The target was a lipid/polyisoprenoid-binding YceI-like domain-containing protein from Acetobacter, possibly a single domain of the full protein. Its site was a largely hydrophobic patch, formed by a helix, several loops and a little of a strand.

Target sequence: MKRLLFVLLLFVPMLAHAATQNVILSAGNTTSRLHAKTLFMSVDGTFEKVVGALSYDPETQVCHIDLRMEVSSLKVGSALLRTAMLSGLMLDSDDHPSMRFAGDCQPKITNNKLETLLVGKLTMRGQTHPLTFKVRMHFSRNTLTEISSSATFDQRQWGLSTMLGTVQPLVQAETSIILK

Starting design, a 67-residue minibinder: NRAREYLESMTDDQFRNAAEKAREFRGESGVVDDEDLRDPEFRADVEAFIRFILDAFGGDEGEELLA

Predicted starting complex, target first:
Amino acid sequence: MKRLLFVLLLFVPMLAHAATQNVILSAGNTTSRLHAKTLFMSVDGTFEKVVGALSYDPETQVCHIDLRMEVSSLKVGSALLRTAMLSGLMLDSDDHPSMRFAGDCQPKITNNKLETLLVGKLTMRGQTHPLTFKVRMHFSRNTLTEISSSATFDQRQWGLSTMLGTVQPLVQAETSIILK
Amino acid sequence: NRAREYLESMTDDQFRNAAEKAREFRGESGVVDDEDLRDPEFRADVEAFIRFILDAFGGDEGEELLA
């Protein structure tokens, strides 16, 4: 008489994670830009000092980003414009020297099309609010070579002045991460 | 109020000087001519620049920058 009481307690092995890639972000591989408008000019700014981390899985398109920008590293068209943008009524770099975005890539199917959103929070001028970027992943020879993202936000939500209506409230943010 | 008072007190020469500073602020070059100064849209842009400067830097410092 064979007693076949097999209690198959399978330890579910910890699933092998997909090949997660980890990238240190810096000004060498990451560009962070802002685009704004006034009644009398367009403003294009780039942060020259950025640091952060990206983790991504090229198979699932899941990602996590944590990016910080030194506010005083903002480069714009003129020194006087830069001084105005860093002032206490705008970015207030003396009291709030760092901007930060942290978020996760979330693939989403809309009308049978895969769109990836970067859903996270922007900290700027000492305030933290939700911000979602549209993400584009760029491939060359089946290798991911660049992650680019864009969003539009209302700067008044973070407490920036629109200078008595001379500055448009909507700002476009763009980020590009070069992967090799 | 302060921007309105400043604008109302400007001479034509002061307004021309502010218009040239607005071009420099945008990173542009070129002399402001009489056709520019007669264009209502051009004048509105210069007035917006003056309001921006006075608000961003405060009235006293802003007026010094525009002088």

All structures and binding changes described here were computational predictions, not experimental observations. Each candidate was made from the working design, the best so far, and compared with it. Substitutions always refer to the binder.

Binding was first evaluated for A56M, which was predicted to hurt it. Ala56, in the binder's fourth helix, had only grazed the target's Ala84, Ser87 and Met163. With methionine there, the complex could not be modelled reliably, perhaps because the gap was too narrow for a long side chain. Alanine stayed.

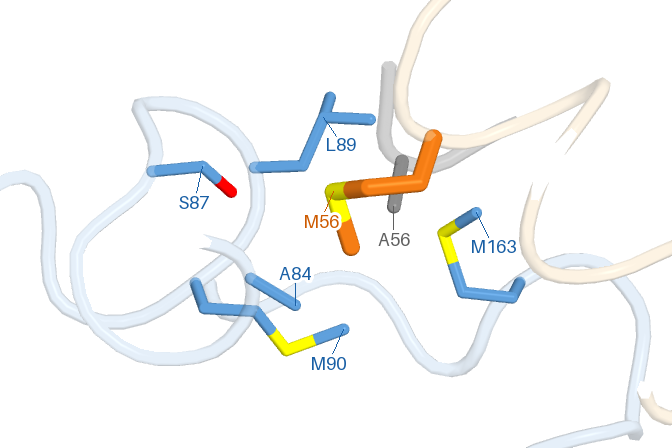
A56M beside the target's Ala84, Ser87 and Met163, with the old side chain gray, the new one orange and target residues blue. Dashes in these pictures mark polar contacts in a single prediction; the text counts only contacts that most of the models share.

With D45W, binding was likely to be far poorer. Asp45, also in the fourth helix, had rested against the target's Phe40. An aromatic partner for that ring was chemically plausible, but no dependable binding arrangement emerged, suggesting that the rigid indole did not fit. The substitution was dropped.

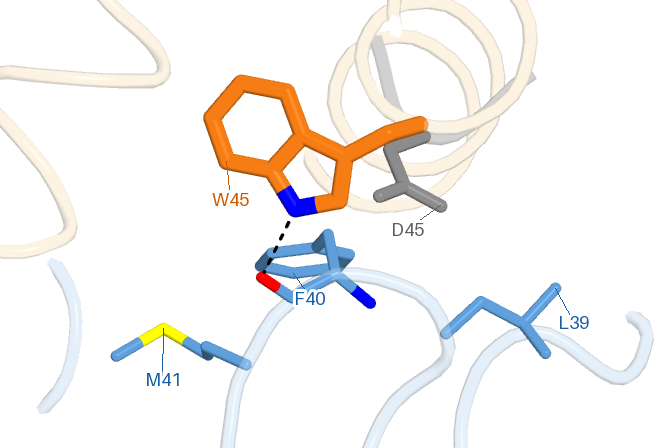
D45W with the target's Leu39, Phe40 and Met41.

In the F25L variant, the binder's predicted hold was much weaker. Phe25, in the second helix, had nestled among the target's Phe40, Met41, Leu80 and Leu81, with a backbone hydrogen bond to Ser78. Leucine left the binder's placement uncertain. It is hydrophobic too, but probably could not span these residues as the broad ring did, and Phe25 was retained.

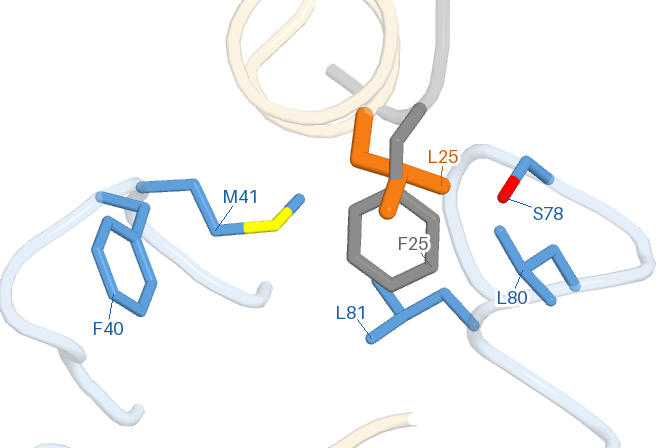
F25L among the target's Phe40, Met41, Ser78, Leu80 and Leu81.

Pairing A48V with D55I hurt predicted binding. In the fourth helix, Ala48 had touched the target's Leu39, and Asp55 its Met163 and Leu164. Both replacements are beta-branched, a shape that helices accommodate less readily, which may have outweighed the added hydrophobic surface. No trustworthy complex was obtained to separate their effects, and neither was kept.

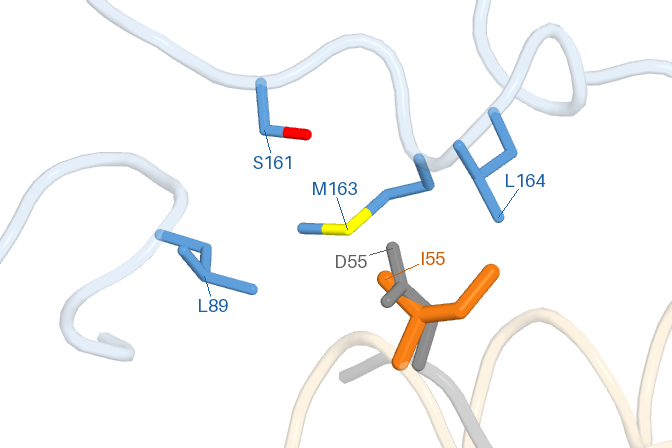
D55I near the target's Leu89, Met163 and Leu164.

Binding was expected to be better with I53M. The old and new side chains in the fourth helix both just brushed the target's Leu80, but the neighboring binder residue Phe52 gained contact with the target's Met90. Flexible methionine may have let that ring settle more closely. This candidate became the working design.

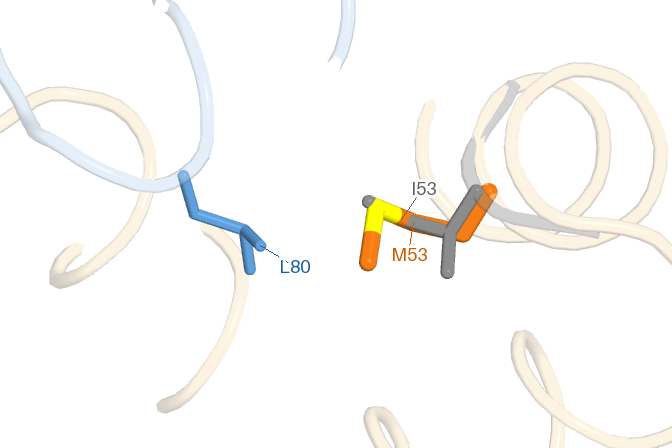
I53M next to the target's Leu80.

The variant combining I50V and D55E had a stronger modelled hold. Position 50 made no lasting target contact with either side chain, and Glu55 lay against the target's Met163 and Leu164 as aspartate had. Glutamate suits a helix better and offers an extra methylene, but the contacts did not explain the gain or single out either substitution. Both were carried forward.

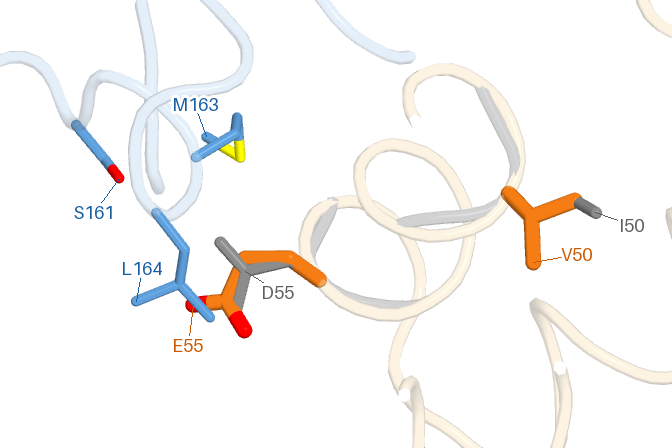
D55E and I50V, with the target's Ser161, Met163 and Leu164.

F52Y and L65F together were predicted to hurt binding badly. Phe52 had sat in a mostly nonpolar cluster that included the target's Phe40, Ala84, Met163, Thr166 and Val167, while Leu65, in the fifth helix, had met its Leu80. The candidate had no well-defined bound position. Burying a hydroxyl could have been costly, as could the extra bulk at 65. Both were discarded.

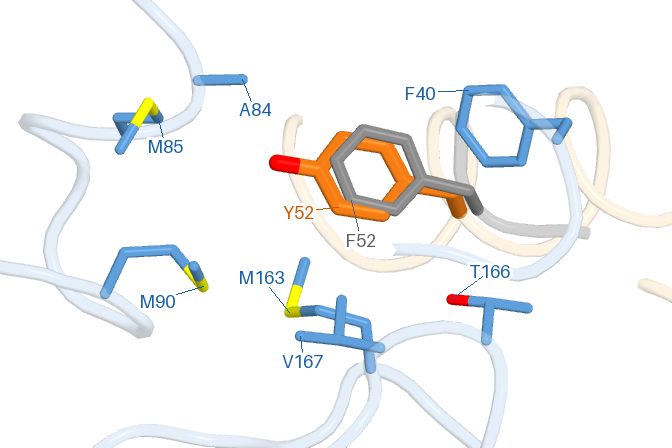
F52Y amid the target's Phe40, Ala84, Met90, Met163, Thr166 and Val167.

With R51K and F52Y, binding was likely to be far poorer, and the pair was set aside. Arg51, in the fourth helix, had only skimmed the target's Leu39 and Thr166, and lysine preserved its charge. Again there was no reliable complex. Suspicion therefore fell on tyrosine in Phe52's nonpolar surroundings, although it was not tested alone.

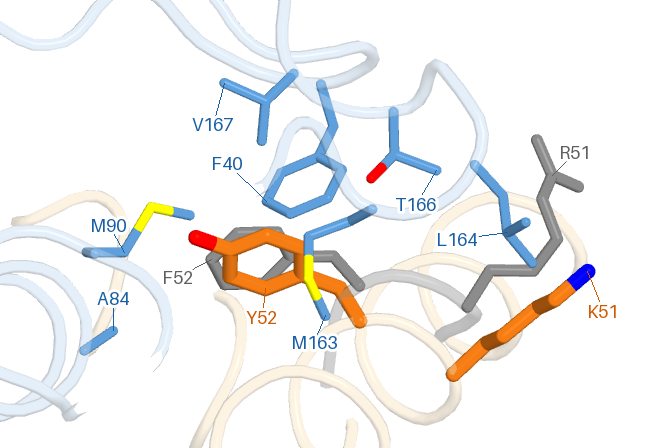
F52Y and R51K, with the target's Phe40, Met163, Thr166 and Val167.

In the A48L and F57H variant, the computed hold was much weaker. Ala48 had adjoined the target's Leu39, and Phe57, in the same helix, had covered its Leu80, Thr83 and Ala84. Leucine might have crowded the first spot, or the more polar histidine might have served the second less well. The modelled complex was too uncertain to tell, and the working design stood.

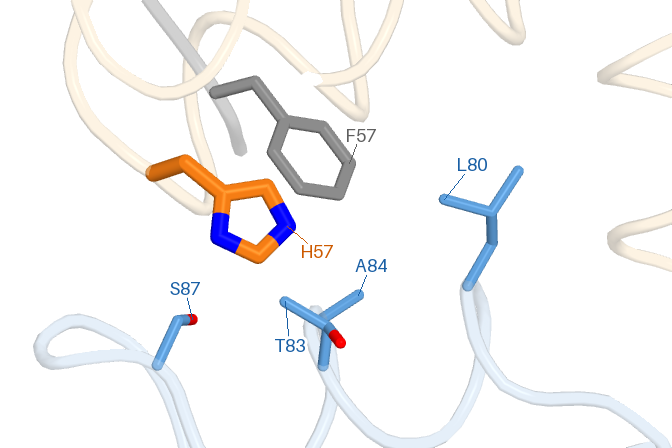
F57H facing the target's Leu80, Thr83 and Ala84.

D45M alone neither clearly helped nor hurt predicted binding. Methionine kept the contact with the target's Phe40, apparently flexible enough to fit where tryptophan had not. The binder's Arg26 gained side-chain contact and a backbone hydrogen bond with Phe40, and its Glu55 reached the target's Leu89, but Phe25 lost its backbone bond to Ser78. These shifts may have offset one another, and the substitution was not adopted.

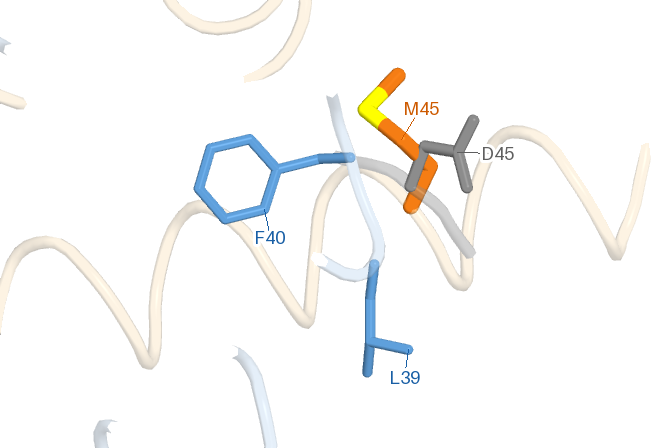
D45M beside the target's Leu39 and Phe40.

Binding was expected to be much poorer with F52W and F57Y. Both enlarged a binder ring and added a polar group, one facing the target's Phe40 and Met163, the other its Leu80, Thr83 and Ala84. No credible bound structure resulted. Crowding or poorly satisfied polar atoms could have been responsible at either position, and both phenylalanines remained.

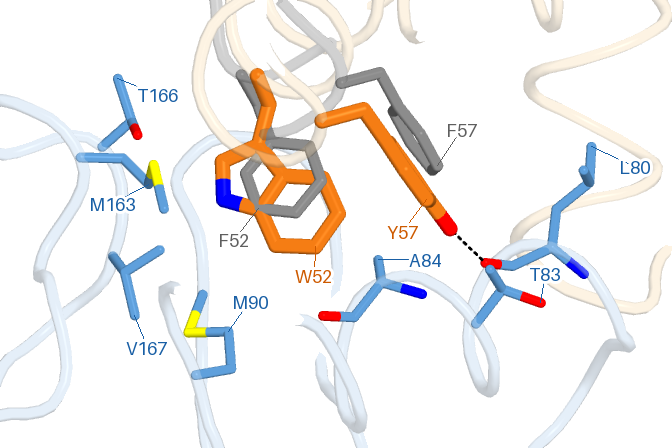
F52W and F57Y, with the target's Leu80, Thr83, Ala84, Met163 and Val167.

The variant carrying A22F and D34P had a stronger predicted hold. Ala22, in the second helix, had made no sustained contact, whereas Phe22 reached the target's Phe40, and the binder's Phe25 added contact with the target's Ala84. Position 34, in the third helix, remained off the interface. The new aromatic pairing offered a plausible explanation, though proline could have helped by stiffening the binder. Both entered the working design.

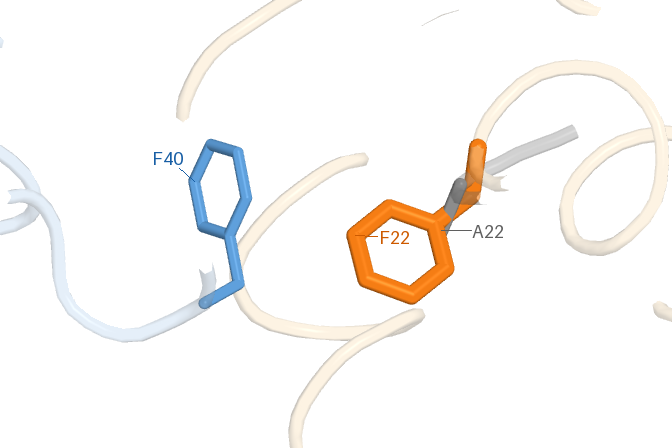
A22F beside the target's Phe40.

Combining D45E with F57W hurt modelled binding severely. Glu45 still touched the target's Phe40, and Trp57 added its Leu80 to the Thr83 and Ala84 that Phe57 had been contacting. However, the binder's Phe52 lost the target's Met90. The larger ring may have disturbed that fit, although a cost from glutamate could not be excluded. Neither was retained.

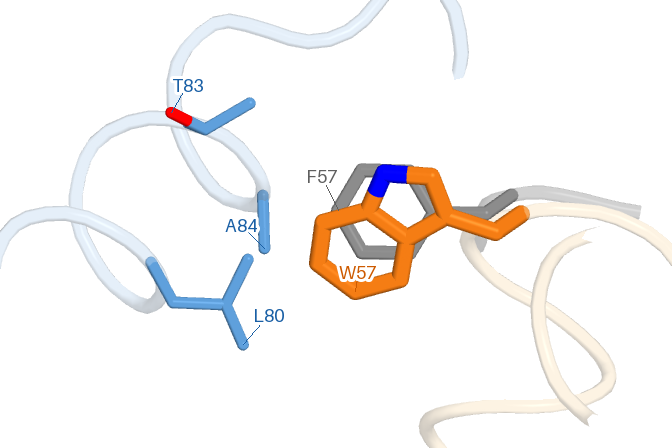
F57W against the target's Leu80, Thr83 and Ala84.

With R26V and R51Q, binding was likely to be far poorer. Val26, in the second helix, kept arginine's contact with the target's Met41. Gln51 lay against the target's Thr166 and hydrogen-bonded to its Leu164 backbone, and the binder's Ala56 met the target's Met163. These gains did not account for the result. Removing the positive charges, or placing valine in a helix, may have mattered more. Both arginines stayed.

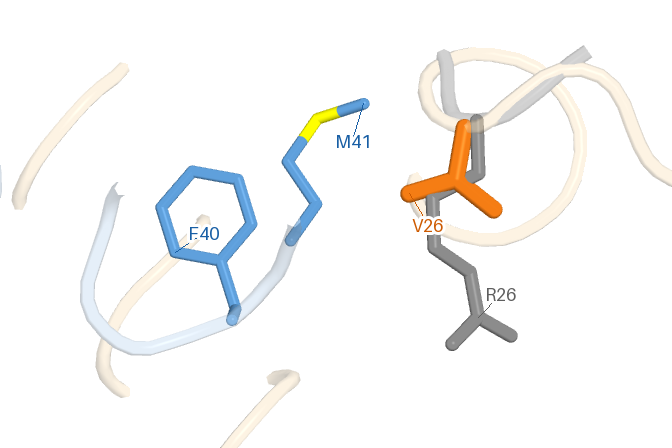
R26V near the target's Phe40 and Met41.

In the variant with D45M and F57H, the predicted hold was stronger. Met45 spanned the target's Leu39 and Phe40, presumably suiting them better than a carboxylate, while His57 kept Thr83 but gave up Ala84. The binder's Lys21 gained the target's Leu80, its Glu24 formed a backbone hydrogen bond with Ser78, and its Ala48 moved from Leu39 to Phe40. The binder's Phe25 and Phe52 lost the target's Ala84 and Val167, respectively, suggesting that the interface had resettled.

Both substitutions were kept, though neither could be credited alone. Methionine had been neutral in an earlier background, and histidine's acceptance here hinted that A48L had been the trouble in their pairing.

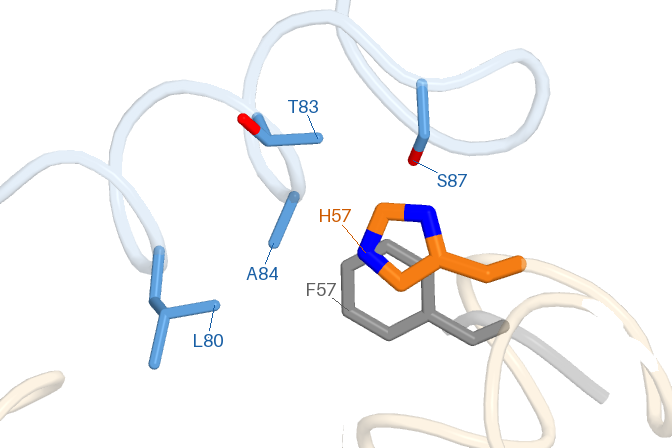
F57H with the target's Leu80, Thr83, Ala84 and Ser87.

F25L together with F52A was predicted to hurt binding greatly. Phe25 had engaged the target's Phe40, Met41, Leu80 and Leu81, and Phe52 its Phe40, Ala84, Met90 and Met163. Shrinking both probably hollowed out the interface, and the binder could no longer be placed with confidence. F25L had already been damaging alone, so alanine's share was unknown. Both were rejected.

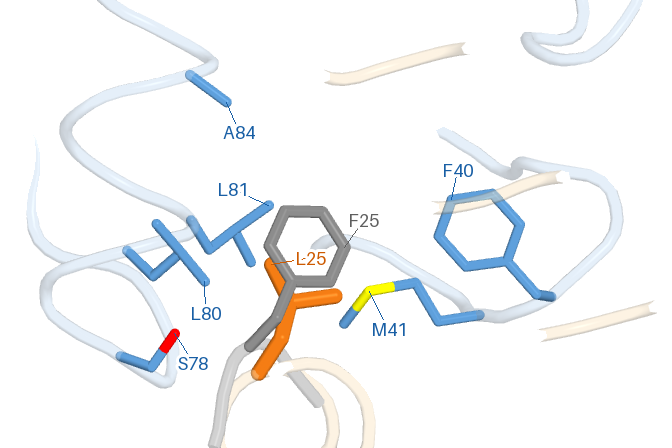
F25L with the target's Phe40, Met41, Leu80, Leu81 and Ala84.

The best design overall carried A22F, D34P, D45M, I50V, I53M, D55E and F57H. It was predicted to bind far better than the start, with a confidently modelled interface.

Final sequence: NRAREYLESMTDDQFRNAAEKFREFRGESGVVDPEDLRDPEFRAMVEAFVRFMLEAHGGDEGEELLA

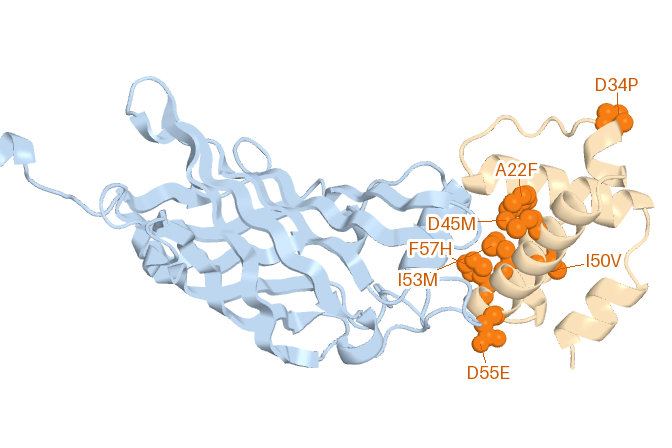
The final complex, with the target pale blue, the binder pale orange and side chains that differ from the start as orange spheres.

For this target, the predictions favored a hydrophobic interface built on phenylalanines at binder positions 25 and 52. Leucine was not enough at 25, and every candidate that altered 52 fared much worse, though always with a second substitution. The target's Phe40 was the hub, surrounded by those rings and by the binder's Phe22, Met45, Ala48 and Phe49, with Arg26 hydrogen-bonding to its backbone.

Around this core, the predictions favored flexible methionine at 53 and accepted it at 45. Glutamate suited 55, along the target's Leu89, Met163 and Leu164, and phenylalanine or histidine suited 57, by its Thr83. They argued against tryptophan at 45 and methionine in place of the small Ala56. On the less direct evidence of paired substitutions, they also discouraged enlarging Ala48, using bigger rings at 57 and removing the arginines at 26 and 51. Added contacts alone did not ensure better predicted binding.